# Side-chain replacements in a minibinder against a STAS/SEC14 domain

The target is a STAS/SEC14 domain-containing protein from Flavobacteriaceae, possibly one domain of it: MKLAMVSTFEFSDDVVGIMIDSNVNKKLLDEIHKIIEEKFDREKPMNLFVEIREGVDIPVNIILKDLLFKLKNAARFKKIAVVTCSGIFQKAMKAKDLLMEAEVEVFTHKDRIVAMNWIAE

The starting design is a 76-residue minibinder: SKYILLELRILLEIFLEIAKEEAENSEFSVEEVIRSVYEVAVDEGEDKEEVQEFINRVRSKLGLDDIKFDFEDVEQ

Computed backbone of the complex, before any changes:
């Protein structure tokens, strides 16, 4: 049994938060994407906060699938904050910034509060 | 989006550049990136022959022809 855990939270009315604290496979990613899609608002783009806990492994194919989802839905996002300490994830997320009009910022865990303030502006 | 291969082509180019910079990182090797793009594209319903063609074009553009990926071994 996989102990994969994804938590959603809203620390303001305008921000959808996702915490990833275990490894992500295709099934879990599909569930995450469904949650995000359910929160899309036809009237305004979403602010998304994603935190990846230290030690969590996310395979390349999962990163690619997630980026493809975000590109296909690019108009649905206004700001995306990603909290991670992985250099590879930082490079991959900055590539998304180049491909989307949404503002994408990547933070380390020590700057988590800065990230929360930035996404809620 | 009806243009999934275009989006995947862009991602493939970016990820291959990252893989070249991170040559010592086995989790993000050129072979792993290629395999992952192929798997994702096929999972999204793209034609296997079109996927192979676009991957081979990007490899050639980036000078990665030396790295073999045998699509015939992964066809089912």
């Amino acid at each position: 049994m996989k102990l994969a855990m994804v938590s959603t939270f809203e620390f303001s009315d305008d921000v959808v938060g996702i915490m990833i604290d275990s490894n992500v496979n295709k099934k879990l990613l599909d569930e995450i994407h469904k949650i995000i899609e359910e929160k899309f608002d036809r009237e305004k783009p979403m602010n998304l906060f994603v935190e990846i806990r230290e030690g969590v492994d996310i395979p390349v194919n999962i990163i690619l699938k997630d980026l493809l989802f975000k590109l296909k839905n690019a108009a649905r996002f206004k700001k995306i904050a990603v909290v991670t300490c992985s250099g590879i994830f930082q490079k991959a997320m900055k590539a998304k910034d180049l491909l989307m009009e949404a503002e994408v910022e990547v933070f380390t865990h020590k700057d988590r509060i800065v990230a929360m303030n930035w996404i809620a502006e | 989006s009806k243009y999934i291969l275009l989006e995947l082509r862009i991602l493939l180019e970016i990820f291959l550049e990252i893989a070249k910079e991170e040559a010592e990182n086995s989790e993000f090797s050129v072979e792993e990136v290629i395999r992952s793009v192929y798997e994702v594209a096929v999972d999204e319903g793209e034609d296997k022959e079109e996927v192979q063609e676009f991957i081979n074009r990007v490899r050639s553009k980036l000078g990665l022809d030396d790295i073999k990926f045998d699509f015939e071994d992964v066809e089912q």

The site is a helical surface of the target, with V60, I63, L64, L67, L68 and L71 on one side and I88, A92, A95 and L99 on the other. Target lysines K26, K65, K72 and K91 border this hydrophobic patch. The binder meets it with helices 1 and 2 and the loop between them.

All structures and binding effects here come from computation, not measurement. Each variant is built from and compared with the current lead, the best design so far.

## 1. S60K/Q76L

Neither binder S60, in helix 3, nor Q76, at the C-terminus, holds a steady contact with the target. The S60K/Q76L pair strengthens predicted binding, and this variant becomes the current lead. Neither new side chain settles on the target, so the contacts do not explain the gain.

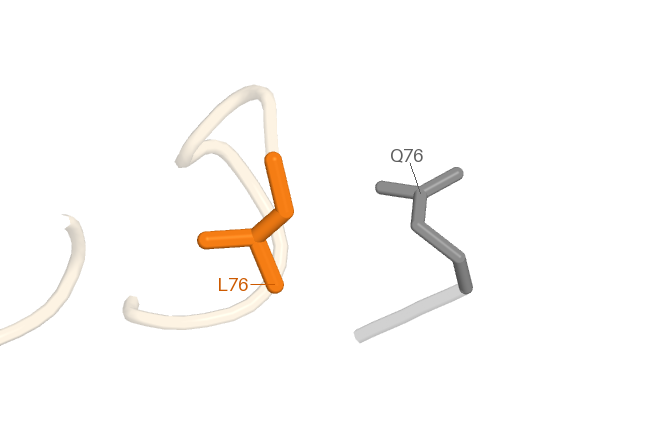
Q76L, with the old binder laid onto the new pose: the old side chain is gray, the new one orange, and target residues, blue in these close-ups, are too distant to draw here. Throughout, dashed lines are the polar contacts of just the one model drawn; the text goes by what most predictions agree on, which may be fewer bonds.

## 2. S36A/L76Q

Binder S36, in helix 2, rests against target V60 and N61 and hydrogen-bonds to the N61 backbone; binder L76 has no regular partner. Following S36A/L76Q, the binder is predicted to bind much more weakly. A36 keeps both neighbours but cannot make the hydrogen bond, and binder E32 leaves V60. The missing hydroxyl is a likely cause, although the terminal reversion may contribute.

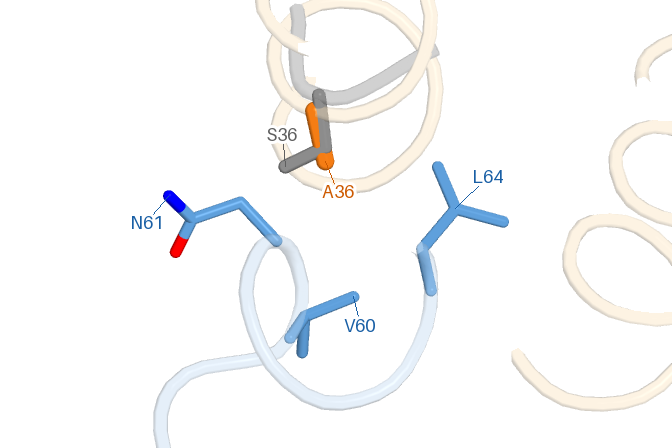
S36A beside target V60, N61 and L64.

## 3. I4T/I18L

In binder helix 1, I4 touches target K72, and I18 lies against target K91 and A92. With I4T/I18L included, the binder is expected to track the current lead closely, and the pair is not kept. T4 adds a hydrogen bond to K72, and L18 retains the isoleucine's partners. Binder D43 and L76 gain packing while E21, E22 and V37 lose contacts, so the changes may cancel.

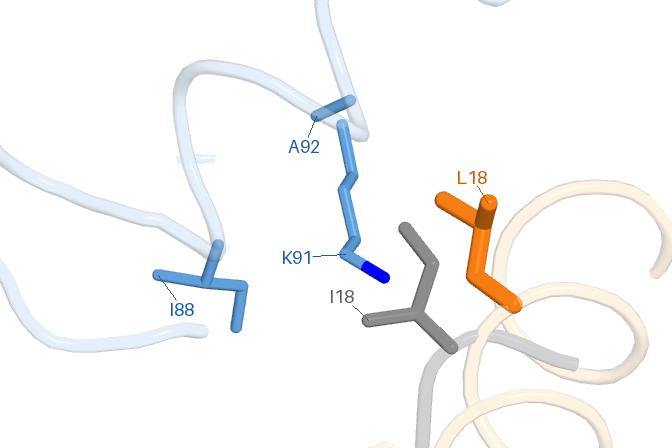
I18L with target I88, K91 and A92.

## 4. E22F/N25L

In the binder's loop, E22 leans on target I88 and forms a salt bridge with target K91, while N25 only grazes I88. These loop replacements greatly weaken modelled binding. F22 touches K91 without pairing with its charge, L25 finds no lasting partner, and binder E21 also loses its bridge to K91. This edge of the site probably prefers carboxylates to extra hydrophobic surface.

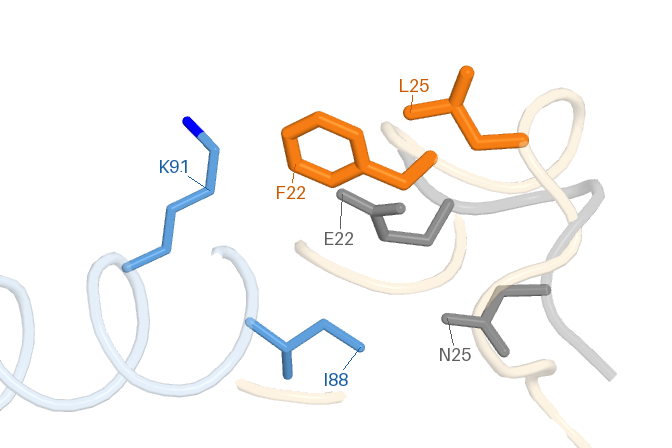
E22F/N25L near target I88 and K91.

## 5. E27G/D70T

Both binder positions lie in loops: E27 brushes target V60, and D70 makes no consistent contact. Following E27G/D70T, predicted binding is weaker. Neither new residue engages the target, and binder I18, E21 and V37 lose contact with target A92, K91 and L64, respectively. Glycine may loosen the connecting loop, but its effect cannot be separated from that of D70T.

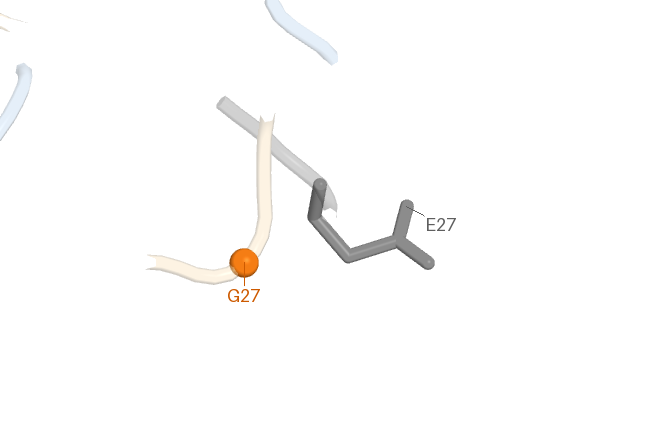
E27G, with the old binder laid onto the new pose and no target residue near enough to draw.

## 6. E21D/E22L

Binder E21, at the end of helix 1, and E22 both pair with target K91; E22 also touches target I88. As long as it carries E21D/E22L, the binder is expected to underperform the current lead. L22 still meets I88, but both salt bridges disappear. Aspartate is probably too short and leucine has no charge, which again suggests that pairing with K91 matters.

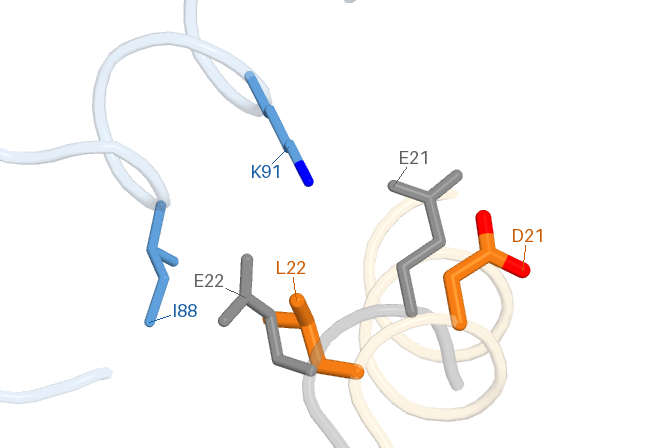
E21D/E22L with target I88 and K91.

## 7. L8I/S36N

Binder L8, in helix 1, sits against target L68, while S36 contacts target V60 and hydrogen-bonds to target N61. Though chemically modest, L8I/S36N weakens computed binding. I8 keeps L68, whereas N36 touches only N61, without the backbone hydrogen bond, and binder E32 again leaves V60. Together with the alanine variant, this suggests that position 36 suits a small hydroxyl-bearing side chain.

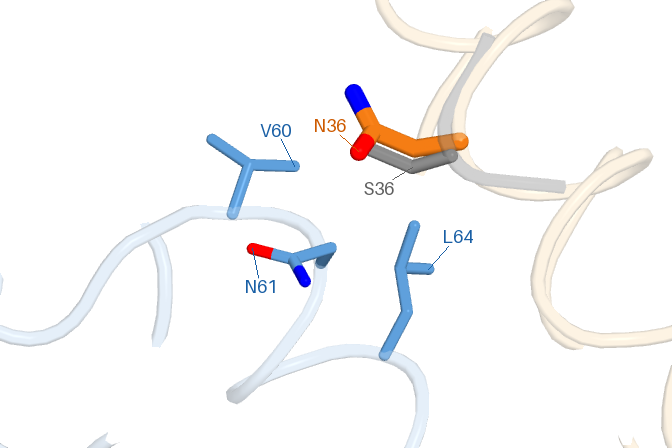
S36N beside target V60, N61 and L64.

## 8. L11F/F15N

From the middle of binder helix 1, L11 contacts target L64, L67, L68 and L71, and F15 contacts target V60, I63, L64, L67 and A92. Following L11F/F15N, the binder is predicted to bind far more weakly. The complex cannot be placed reliably, so the new contacts are unknown. A small polar amide plausibly fails to fill the ring's hydrophobic space, and added bulk at position 11 may compound the problem.

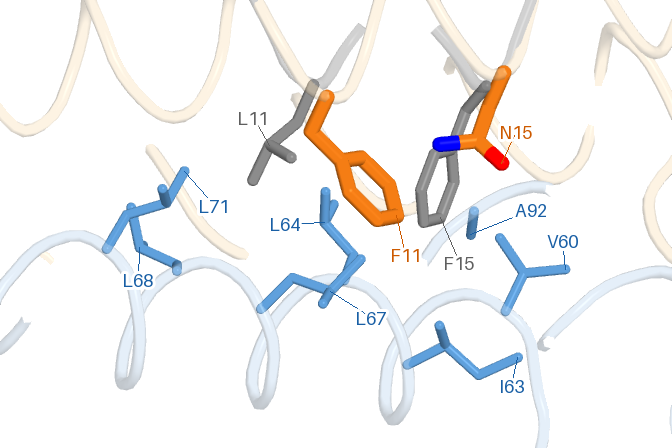
L11F/F15N laid onto the earlier design's pose, among target V60, I63, L64, L67, L68, L71 and A92.

## 9. L11F/E39K

Binder L11 lies among the target's leucines, while E39, in helix 2, just reaches target N61. With L11F/E39K present, the binder is expected to fall far behind the current lead. F11 gives up target L68 and reaches A95 and L99, binder I18 loses target A92, and K39 remains marginal. The ring may disturb helix packing, and a positive charge may be unwelcome near the target's lysines.

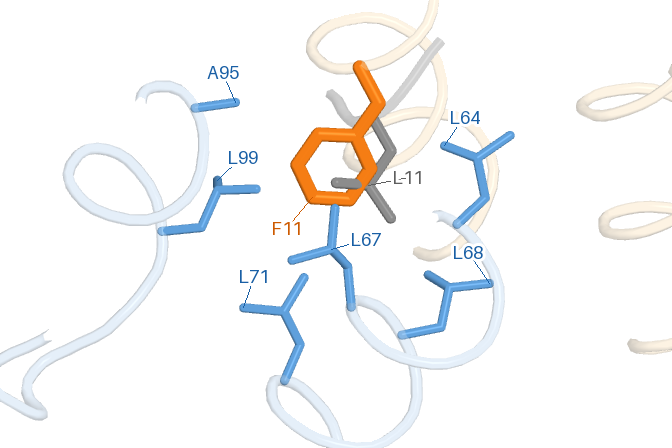
L11F among target L64, L67, L68, L71, A95 and L99.

## 10. L8Y/V40D

Binder L8 touches target L68, and V40, in helix 2, covers target L64. This two-helix change sharply weakens predicted binding. No dependable binding geometry emerges. Putting a carboxylate against leucine, where it would have to shed water, is a plausible cost, though the tyrosine may share the blame.

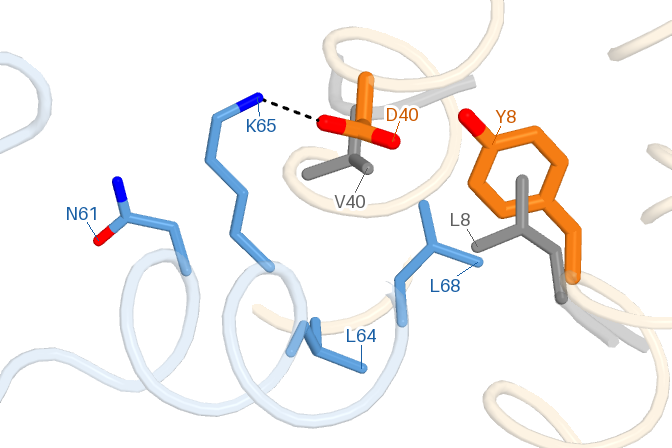
L8Y/V40D with target N61, L64, K65 and L68.

## 11. L8Y/E39D

Here binder L8, against target L68, changes along with E39, which skims target N61. Following L8Y/E39D, modelled binding is weaker. Y8 retains L68, but D39 has no stable contact; elsewhere, binder I14 and D43 gain packing and E22 loses target I88. These contacts offer no clear cause. The milder loss than with L8Y/V40D does suggest that V40D is damaging.

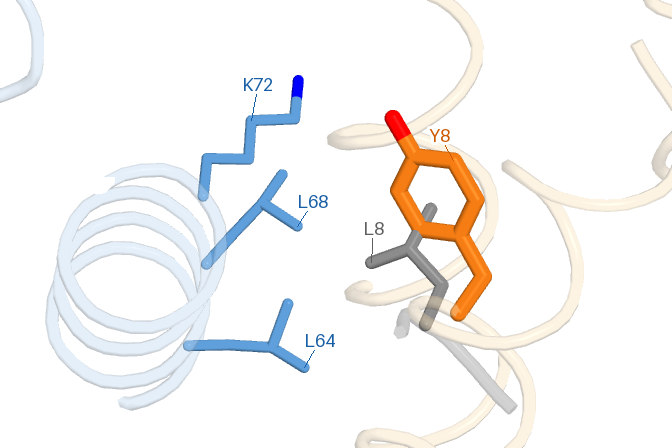
L8Y near target L64, L68 and K72.

## 12. I4T/E7Q

Early in binder helix 1, I4 touches target K72 and E7 touches target L71. With I4T/E7Q included, the binder is predicted to outbind the current lead, and it takes that place. T4 hydrogen-bonds to K72, Q7 lies against target L68, and binder D43 and L76 gain packing around target K26.

The same hydrogen bond and extra packing appear with I4T/I18L for no net gain. The difference could lie in the neutral glutamine, in keeping I18, or in both.

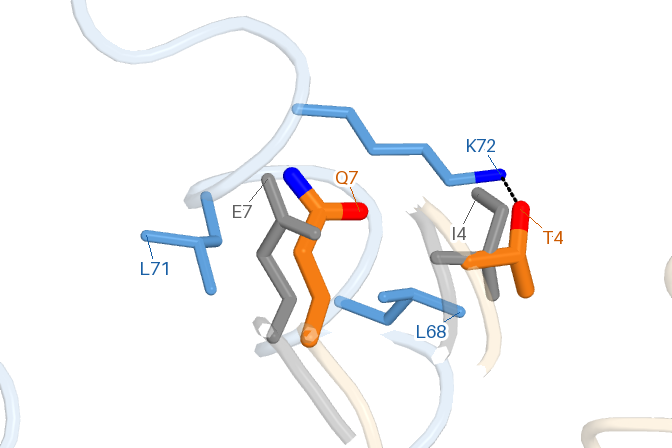
I4T/E7Q with target L68, L71 and K72.

## 13. L11F/E44V

Binder L11 now contacts target L64, L67 and L68; E44, in binder helix 2, bridges target K65 and K72 and touches L68. The hydrophobic replacements L11F/E44V weaken computed binding. F11 additionally reaches target L71 and L99, but V44 disengages, binder T4 loses K72, and binder L8 loses L64. The lost salt bridges probably matter, and the ring's wider reach evidently does not compensate.

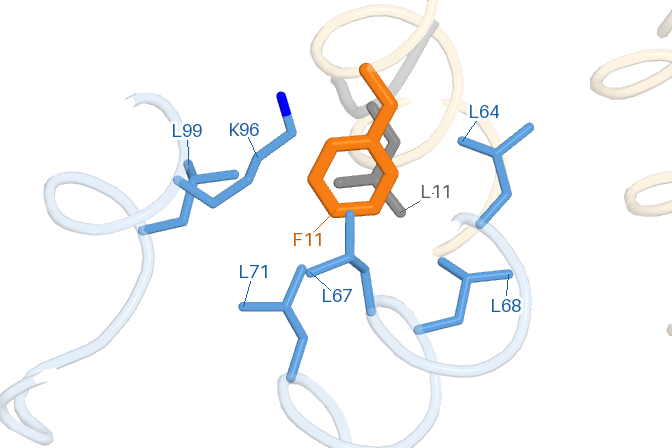
L11F among target L64, L67, L68, L71, K96 and L99.

## 14. K2A/A23G

Binder K2, in helix 1, and A23, in the loop, have no persistent target partners. Following K2A/A23G, the binder is predicted to bind about as strongly as before, and the current lead stays. The new residues also remain off the target. Binder L8 and L11 lose target L64 and binder E21 loses its salt bridge, a caution against reading too much into any single contact.

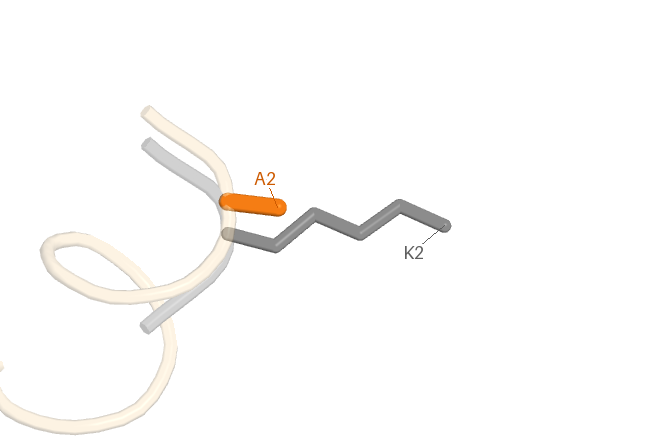
K2A, with no target residue near enough to draw.

## 15. F28Y/V33A

Binder F28 reaches from the loop to target V60 and I88, while V33, in helix 2, has no steady target contact. As long as F28Y/V33A is included, the binder is expected to trail the current lead. Y28 keeps both partners, but binder T4 loses its hydrogen bond, and L8 and E22 lose some packing. The hydroxyl may suit this nonpolar spot poorly, or alanine may loosen the binder's own fold.

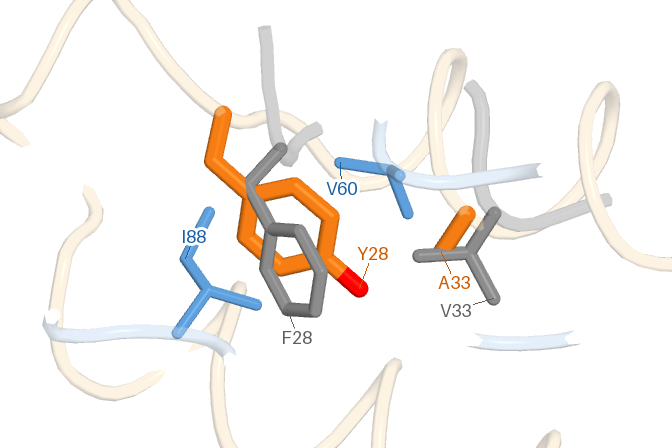
F28Y/V33A with target V60 and I88.

## 16. F15Y/E32R

Binder F15 spans the patch from target V60 to A92, and E32, in binder helix 2, also touches V60. Adding a hydroxyl and reversing a charge, F15Y/E32R greatly weakens predicted binding. Y15 hydrogen-bonds to the A92 backbone but loses target V60 and L67, R32 finds no partner, and packing shifts along helix 1. The new bond probably cannot repay the disrupted hydrophobic fit, although the arginine may also cost something.

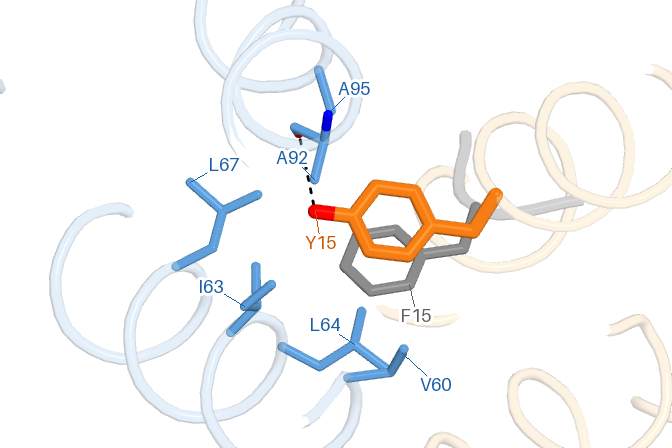
F15Y among target V60, I63, L64, L67, A92 and A95.

## 17. Q7W/L76S

Binder Q7 rests on target L68, and the binder's terminal L76 now lies against target K26, N61 and K65. Following Q7W/L76S, the modelled binder holds the target more weakly. W7 spreads across target L68, L71 and K72, while binder T4 loses K72 entirely and S76 only skims target N25, K26 and K27. Tryptophan may displace the threonine, and serine probably offers too little surface to replace leucine.

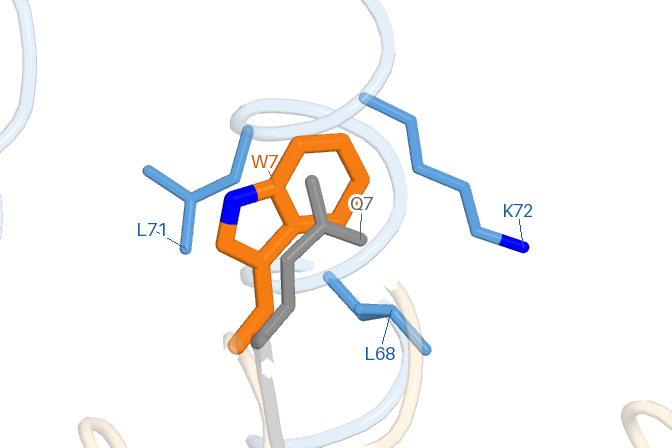
Q7W beside target L68, L71 and K72.

## The final design and what the target wants

The best design is variant 12, which carries I4T/E7Q/S60K/Q76L relative to the start: SKYTLLQLRILLEIFLEIAKEEAENSEFSVEEVIRSVYEVAVDEGEDKEEVQEFINRVRKKLGLDDIKFDFEDVEL

It is predicted to bind far better than the starting design, with a confidently modelled interface.

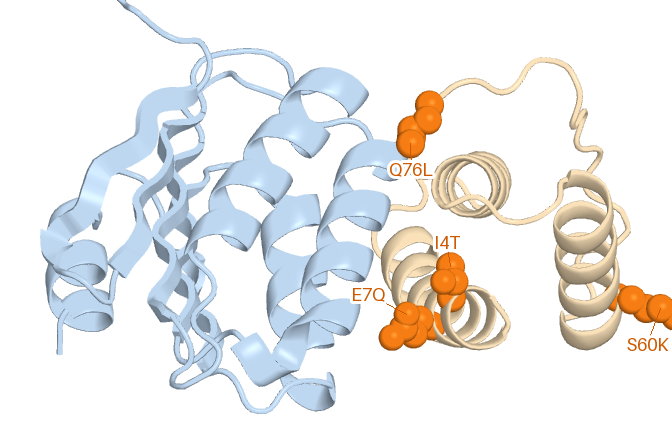
The whole final complex, with the target pale blue, the binder pale orange and side chains that differ from the start as orange spheres.

Because replacements always come in pairs, preferences at single positions remain inferences. The predictions favor a closely fitted hydrophobic centre: binder L8, L11 and F15 against the target's leucines, I18 by target A92, F28 across target V60 and I88, and V37 and V40 over target L64. Beside it, they favor serine at binder position 36, small enough to fit and able to hydrogen-bond to the target backbone.

Around the rim, they favor acidic or polar partners for the target's lysines: binder E21 and E22 for K91, D43 for K26 and K65, E44 for K65 and K72, and T4 for K72. T4 helps in combination with Q7, as L76 does with K60, although K60 has no steady target contact.

The predictions argue against larger aromatics at binder positions 7, 8 and 11, polar groups at 15 and 28, a charge at 40, and hydrophobic replacements for the rim glutamates. On this surface, touching more of the target appears to matter less than preserving the central fit and the charge pairing around it.